Q: A phenylalanine sits among leucines and isoleucines on the helical face of this target, an HPt domain-containing protein from Verrucomicrobiota. How does a nanobody meet that site?

The target sequence is: MSNENLIDPEAIENLRALSPDDGDGFLRDIIGIYIEDTPKRVQEMKESLVAADQPKFTRAAHSIKGSSSNIGATEVRALAEKLEHDSRNNGLAGLEARIAQLEASFAATCVQLAKIVPQG

The starting nanobody is: QWQLVESGGGLVQAGGSLRLSCTASGFTIEDKLVGWYRQTAGNEREWVAFIEHEDIPGYADSVKGRFTISRDNAKNTVYLQMNSLKPEDTAVYYCATLDSEGRKSRPYWGQGTPVTVSS

The predicted pose of the binder on its target:
Amino acid sequence: MSNENLIDPEAIENLRALSPDDGDGFLRDIIGIYIEDTPKRVQEMKESLVAADQPKFTRAAHSIKGSSSNIGATEVRALAEKLEHDSRNNGLAGLEARIAQLEASFAATCVQLAKIVPQG
Amino acid sequence: QWQLVESGGGLVQAGGSLRLSCTASGFTIEDKLVGWYRQTAGNEREWVAFIEHEDIPGYADSVKGRFTISRDNAKNTVYLQMNSLKPEDTAVYYCATLDSEGRKSRPYWGQGTPVTVSS
């Protein structure tokens, strides 16, 4: 179980430093978009597998890697990075289980994000 | 090397408009989280607006409805359209980005463009 350090605290502090004294308003907005948007990118990966659309799959993985990096979601970023690399270089065979792994990591990451900045 | 350059600041009367530009060189602005921030002397920087990697914008309450952020990938530029300007909007405006694709997770800042709104 690798749920320790799912969120790099330095990344969170870097976001806080961009907008000090706003009661975490900026941080909350960025995290909120991540939580809402990432499931859409996962759905695009699933649809791309069905459609055999390798470029679309790779772009969705790239997007998840980027947004995860911005907020310090280290495990999701690493899973997305490997999906991006493998889909680009080796095609789409055998990626279903790894998408499920990413979804589980994202769910656990969202639990940790809720403790950092409550949404709502 | 990686640079962000702000432009478009100046002197404008209250109620007026300005469009700020943040142009990247050495990298592509596409897919980047880009923010606009402003600072007056003796104060901390204040977040104004951001546009995230899927072009979803966010705004500080003080500028919501008056300012619009947008991105033009062909020009490698992010814009901040500032309408209905108030003297309280007077500040040096900076853009910044975060890039985490194998780089240290520190923001890259521009040099700033001053905006003065006279009453």

A: Every structure and outcome here is a computed prediction, untested by experiment. That phenylalanine, target F26, touches binder W47 and F50. The binder's CDR2 loop covers target I33 and reaches S63, while CDR3 lies along target N14, L15 and L18. Numbering runs sequentially along each chain, without an antibody scheme.

Q: Call the best design so far the parent. In the first round, does E52->M/K104->G improve or spoil binding?

A: It is predicted to improve it, and becomes the parent. In CDR2, E52 touches target I33, whereas M52 also reaches I30, plausibly suiting that hydrophobic surface better than a carboxylate. In CDR3, K104 has no lasting contact and G104 grazes target A11. Binder H53 switches its hydrogen bonding from target S63 to D37. Neither mutation can take sole credit.

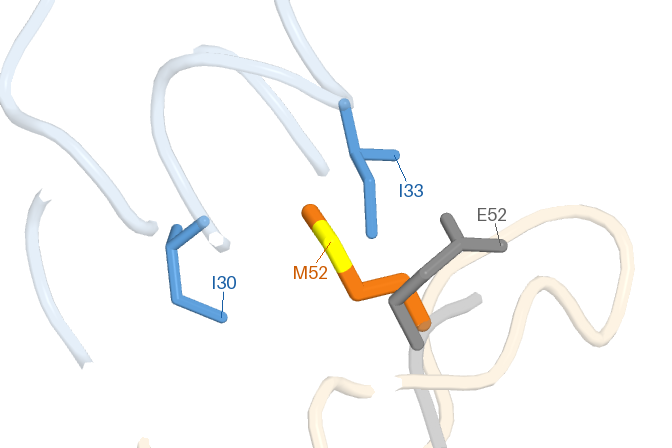
E52->M beside target I30 and I33, with the old side chain gray, the new one orange and target residues blue. Dashes in these pictures mark polar contacts in a single prediction; the text goes by what most predictions agree on, which may be fewer bonds.

Q: F50->Y/G102->F: keep or toss?

A: Toss; predicted binding is far worse. In CDR2, Y50 keeps the ring's contacts with target F26, D29, I30 and I33 and adds a hydrogen bond to D29, but binder H53 and I56 lose target D37. Position 102 in CDR3 stays out of contact. Accommodating the hydroxyl may shift CDR2.

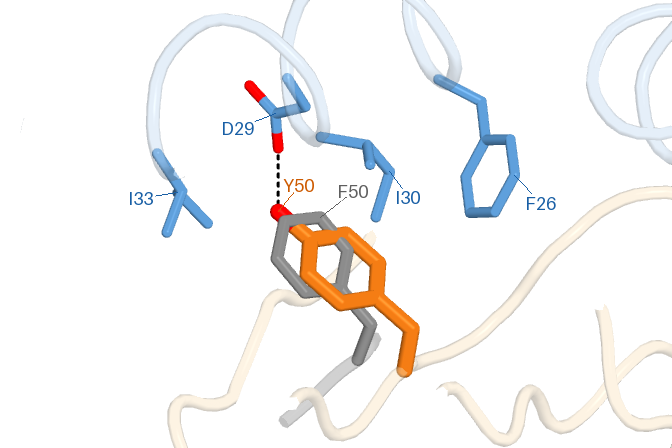
F50->Y among target F26, D29, I30 and I33.

Q: Does the nanobody bind better with L33->R/R103->K?

A: No, it is predicted to bind far worse. L33 in CDR1 rests against target I30, while R103 in CDR3 has no stable partner. The variant cannot be placed reliably, so its contacts are unknown. A long, charged arginine probably fits poorly where leucine meets a hydrophobic surface.

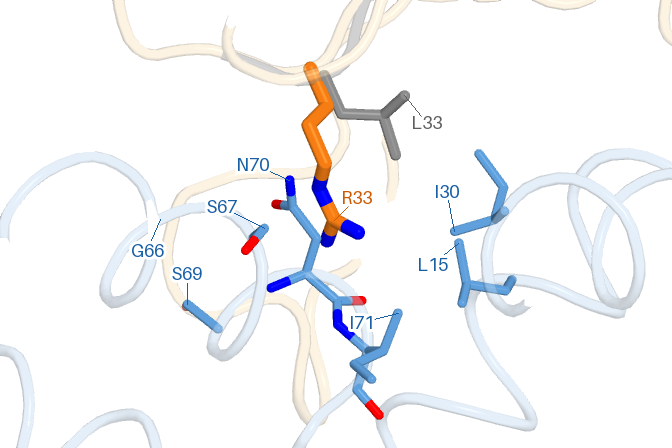
L33->R laid onto the parent's pose, near target L15, I30, S67 and N70.

Q: Can T28->S/I56->K be regarded as beneficial for engaging the target?

A: No, it is modelled as detrimental. Position 28 in CDR1 makes no lasting contact either way. In CDR2, K56 touches target I33 and D37 as isoleucine does and adds a salt bridge to D37. However, it approaches the positive target K40, and binder H53 loses its bond to D37, which may outweigh the gain.

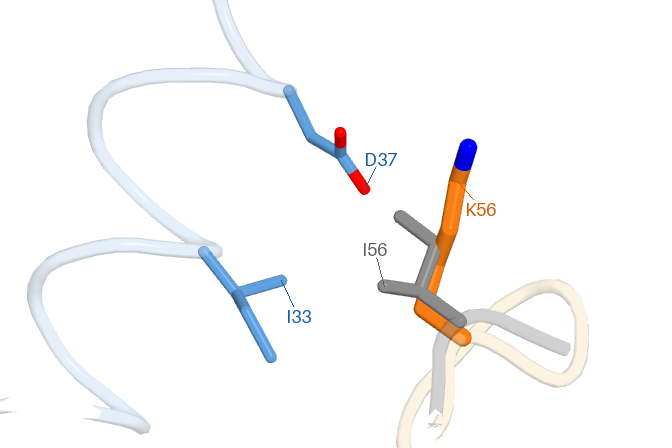
I56->K next to target I33 and D37.

Q: What happens to affinity with I56->K/R103->G?

A: Predicted affinity falls. K56 stays against target I33 and replaces packing against D37 with a salt bridge, this time close to target R41. G103 merely brushes target D8. Repulsion from that arginine could offset the new charge pair.

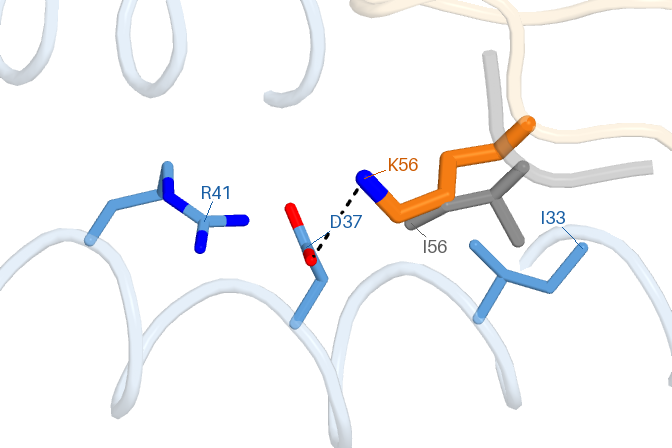
I56->K with target I33, D37 and R41.

Q: Does F50->R/D99->Y bind more tightly or more loosely than the parent?

A: More loosely, by prediction. R50 forms a salt bridge with target D29 and still touches F26 and I30, but gives up I33. Position 99 in CDR3 remains away from the interface. A charge pair seems a poor substitute for an aromatic ring spanning the patch.

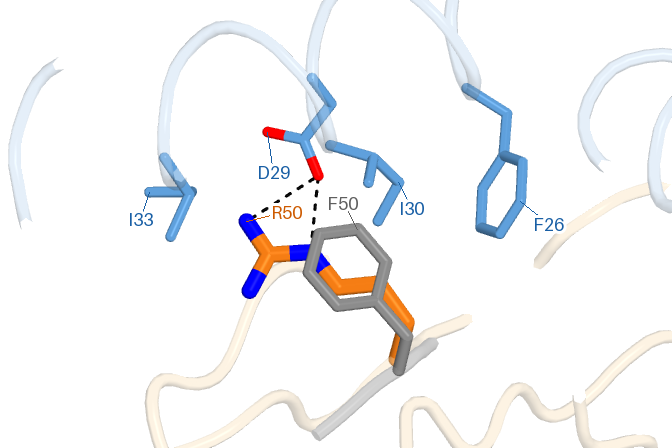
F50->R facing target F26, D29, I30 and I33.

Q: Does S100->N tend to improve or spoil binding?

A: It improves computed binding and is carried forward. S100 in CDR3 has no settled contact, whereas N100 hydrogen-bonds through its backbone to target S69. Binder L98 also trades target L18 for N70. This lone mutation earns the credit, and since the new bond uses the backbone, asparagine may work by favoring a different loop shape.

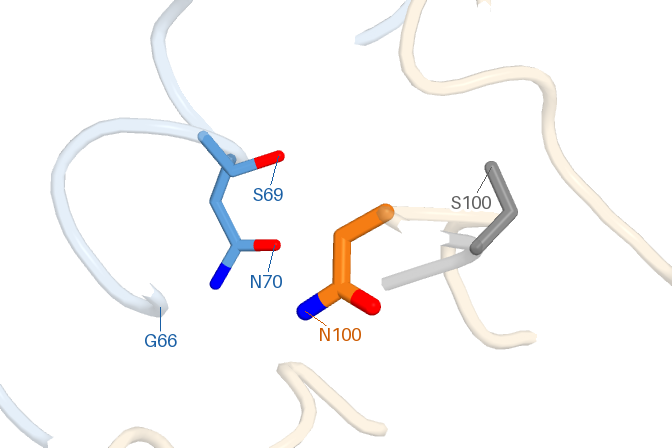
S100->N near target G66, S69 and N70.

Q: K32->L/I56->K: keep or toss?

A: Toss; modelled binding worsens sharply. Position 32 in CDR1 has no regular partner before or after. K56 again pairs with target D37 at the price of nearing R41. In CDR3, G104 loses its hydrogen bond to target N14 and S105 its bond to target S69, so the damage may extend beyond the mutated loops.

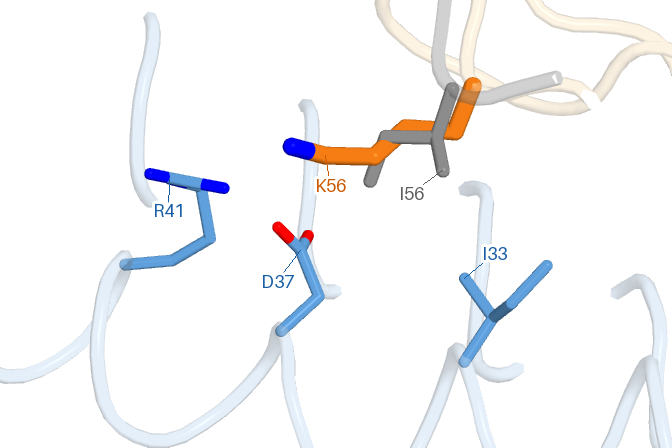
I56->K alongside target I33, D37 and R41.

Q: Is binding better with H53->F/P107->K?

A: No, it is predicted to be far worse. In CDR2, F53 touches target D37 and S67 but cannot make histidine's hydrogen bond to D37. In CDR3, P107 rests against target N14, while K107 hydrogen-bonds to it and reaches A17 and L18. Binder E54 loses its salt bridge to target R41, and the CDR3 gains apparently fail to compensate.

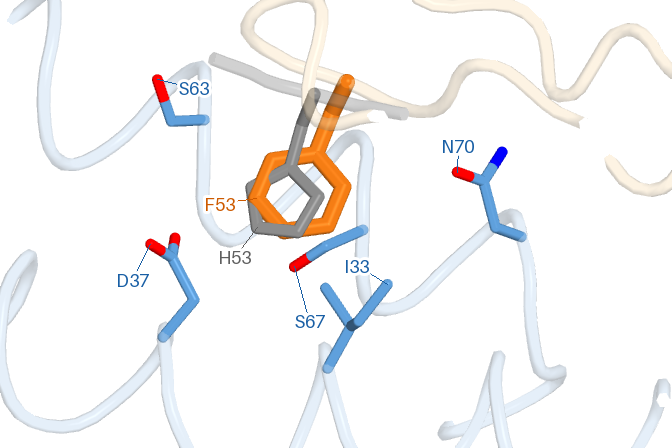
H53->F near target I33, D37, S63 and S67.

Q: Is H53->F beneficial on its own?

A: No, it is detrimental in the prediction. The ring stays against target S67, but the hydrogen bond to D37 becomes simple contact, and binder Y37 slips off target F26. With the mutation isolated, the likely lesson is that this polar spot prefers a ring able to donate a hydrogen bond.

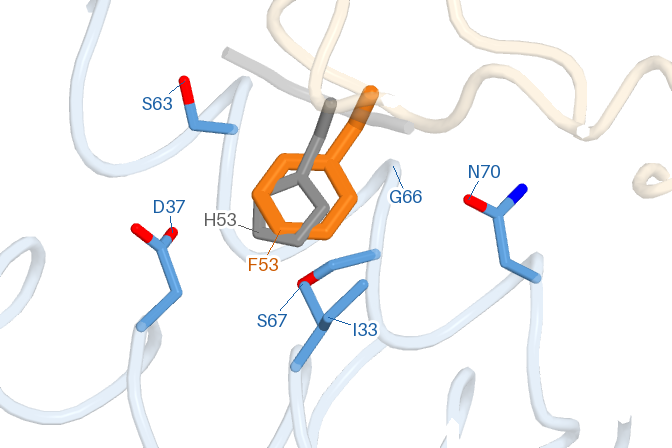
H53->F with target D37, G66, S67 and N70.

Q: What does I56->T/S105->V do to affinity?

A: Expected affinity falls steeply. The smaller T56 keeps target I33 but loses D37. In CDR3, V105 retains the backbone bond to target N14 and touches A11, yet lacks serine's hydroxyl for bonding to the backbone of target S69. The links from binder H53 to target D37 and binder E54 to target R41 also disappear. Either mutation could be responsible.

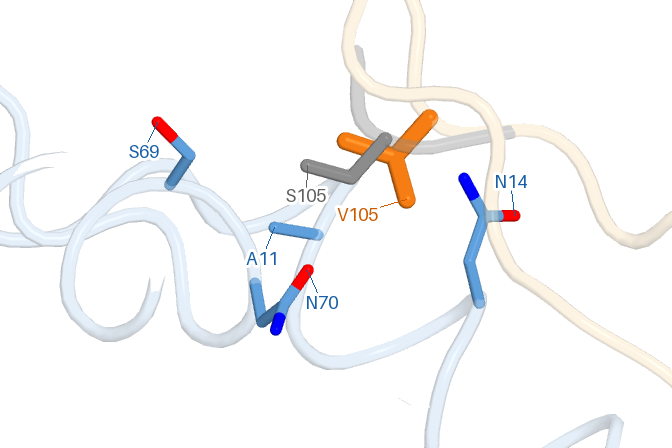
S105->V beside target A11, N14, S69 and N70.

Q: Is D31->M/F50->L tighter or looser than the parent?

A: Much looser, as modelled. In CDR1, M31 leans on target H62 where aspartate makes a hydrogen bond. L50 holds target F26 and I30 but no longer reaches D29 or I33, and binder E54 loses target R41. Hydrophobicity alone may be insufficient at position 50, though this round cannot separate the mutations.

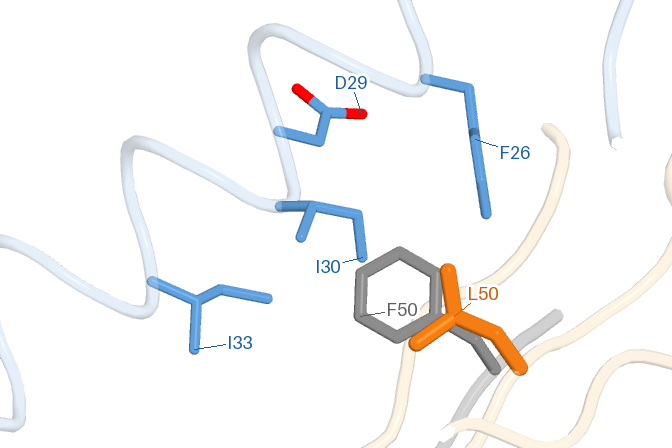
F50->L against target F26, D29, I30 and I33.

Q: Does L98->V improve or spoil binding?

A: It is predicted to do neither, so the parent stays. L98 in CDR3 sits against target L15 and N70, while the shorter valine only skims those and N14 and L18. Binder P107 gains target L18, but binder G104 and S105 lose hydrogen bonds. The contacts do not explain why this costs so little.

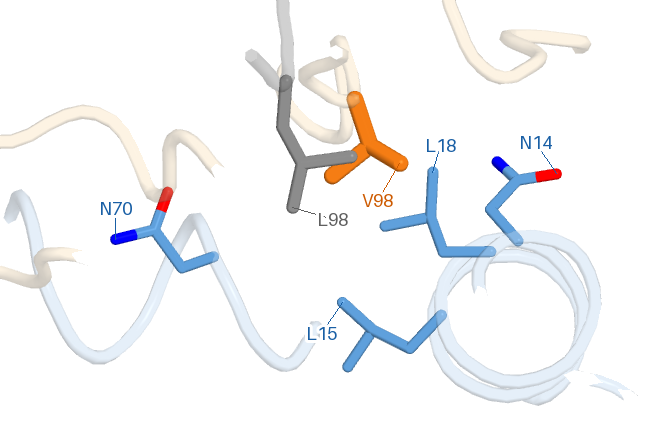
L98->V among target N14, L15, L18 and N70.

Q: H53->F/I56->K: keep or toss?

A: Toss; computed binding worsens. F53 adds contact with target I33 but forfeits the hydrogen bond to D37. K56 makes a salt bridge to that aspartate, again near target R41. Offering D37 a lysine does not appear to make up for removing its histidine partner.

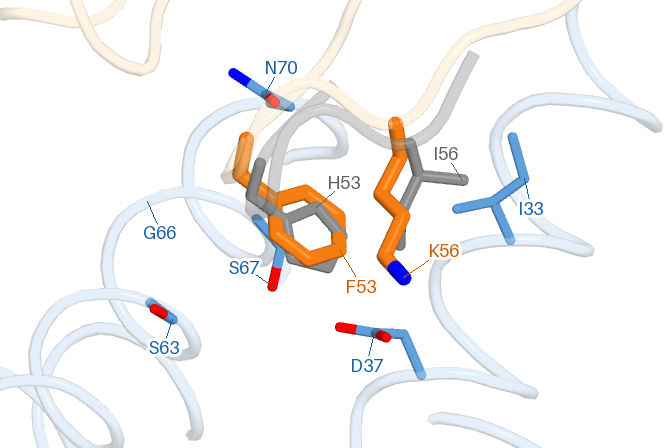
H53->F/I56->K near target I33, D37, S63 and S67.

Q: Does the nanobody bind better with D31->E/S105->Y?

A: Yes, it is predicted to, and this becomes the parent. E31 exchanges a hydrogen bond to target H62 for packing, and the backbones of binder E31 and L33 now bond to target N70. Y105 preserves serine's bonds to target N14 and S69 while spreading over D8, E10, A11 and N14. Tyrosine plausibly helps by combining a broad ring with a hydroxyl, but E31 may contribute too.

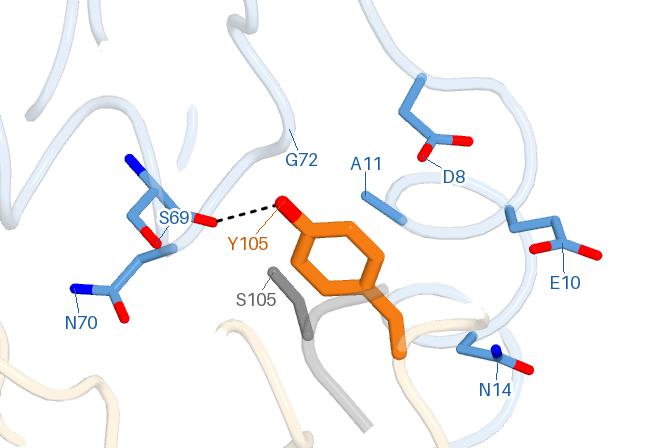
S105->Y beside target D8, E10, A11, N14 and S69.

Q: Can E31->D/I56->K be considered beneficial?

A: No, the prediction finds it detrimental. D31 regains its hydrogen bond to target H62 but drops the backbone bond to N70. K56 bridges to target D37 near R41, while binder E54 loses its salt bridge to R41 and binder Y105 its bond to target S69. Lysine may be disturbing the existing charge pairing.

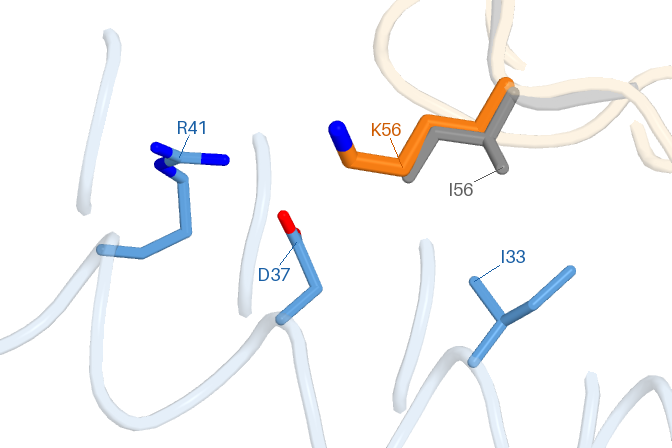
I56->K close to target I33, D37 and R41.

Q: What happens to affinity when E54->G/Y105->S is introduced?

A: Modelled affinity drops a long way. E54 in CDR2 has a salt bridge to target R41 and a hydrogen bond to S63, whereas glycine scarcely reaches S63. S105 only grazes target E10 and N14, and binder E31 and L33 release target N70. Trimming both side chains probably loosens the hold of all three loops.

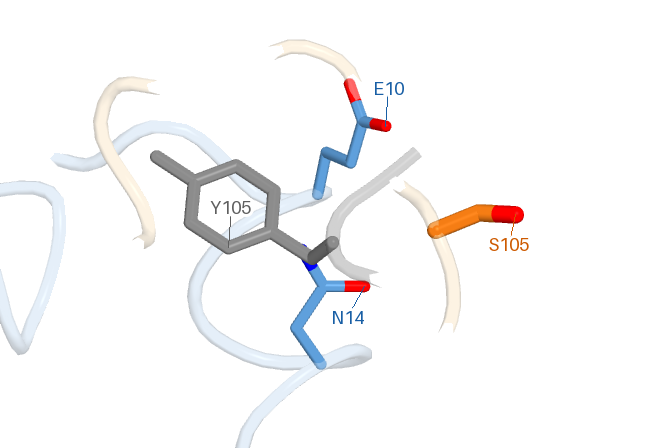
Y105->S by target E10 and N14, with the parent laid onto the variant's pose.

Q: Does E31->R/G104->A bind more tightly or more loosely than the parent?

A: Far more loosely, by prediction. R31 still touches target H62, and A104 keeps glycine's backbone bond to target N14, but binder positions 31 and 33 lose their backbone bonds to target N70. The bulky, oppositely charged arginine might displace CDR1, or alanine might restrict CDR3.

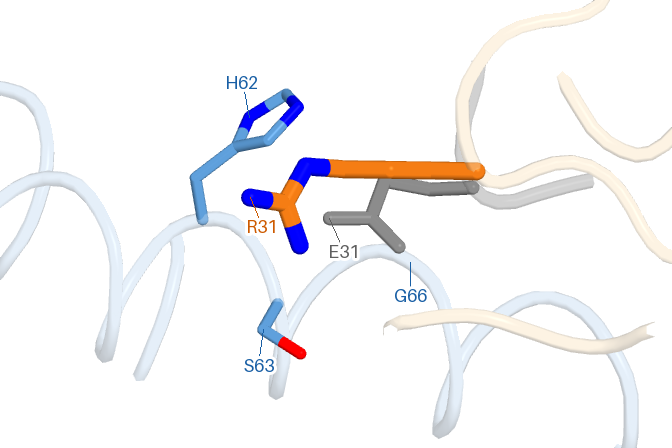
E31->R near target H62, S63 and G66.

Q: Does H53->Q/Y105->L improve or spoil binding?

A: It is expected to spoil it badly. Q53 keeps the hydrogen bond to target D37 and contact with S67. L105 retains target A11 and the backbone bond to N14, but loses tyrosine's wider coverage and its bond to target S69. Binder G104 also lets go of target N14. The losses point toward position 105, although glutamine may be an imperfect replacement for histidine.

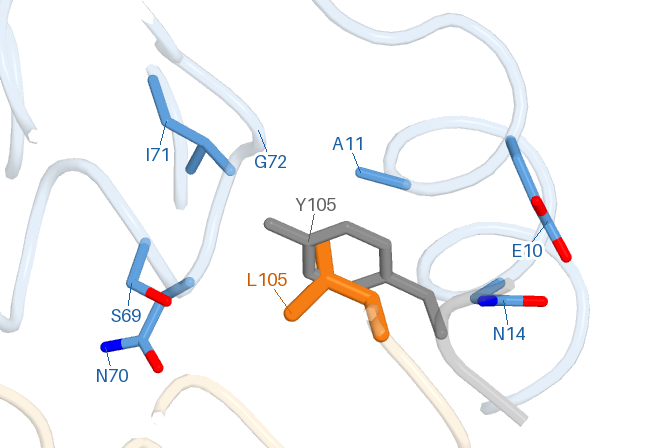
Y105->L among target E10, A11, N14 and S69.

Q: Which design is best overall?

A: The one carrying D31->E/E52->M/S100->N/K104->G/S105->Y. It is predicted to bind far better than the starting nanobody, and its interface is modelled with confidence.

Its sequence is: QWQLVESGGGLVQAGGSLRLSCTASGFTIEEKLVGWYRQTAGNEREWVAFIMHEDIPGYADSVKGRFTISRDNAKNTVYLQMNSLKPEDTAVYYCATLDNEGRGYRPYWGQGTPVTVSS

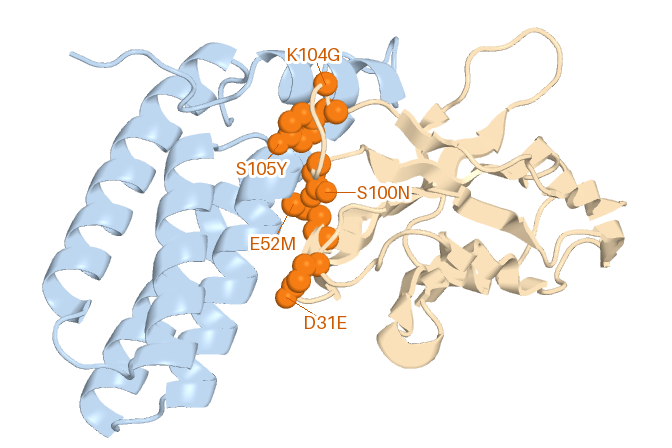
The final complex, with the target pale blue, the binder pale orange and side chains that differ from the start as orange spheres.

Q: What does this target want from a binder?

A: The predictions favor nonpolar cover for target F26, I30 and I33, supplied by binder L33, F50, M52 and I56. The framework aromatics Y37, W47 and W109 extend that cover across target F26 and L18, and binder position 98 accepts leucine or valine.

Around that core, they favor matched polar partners: binder H53 for target D37, binder E54 for target R41 and S63, binder N100 for target S69 and N70, and the CDR1 backbone at E31 and L33 for target N70. In CDR3, flexible G104 and broad Y105 hold the region around target N14. Among the retained mutations, only S100->N shows its benefit in isolation.

The predictions disfavor phenylalanine at binder position 53. Designs also fare worse when they replace F50 or Y105, or put a positive charge at binder 31, 33 or 56, though these mutations always come paired with another. Be wary of trading a hydrophobic side chain for a salt bridge: every variant that gains one to target D29 or D37 is predicted to bind less well than its parent.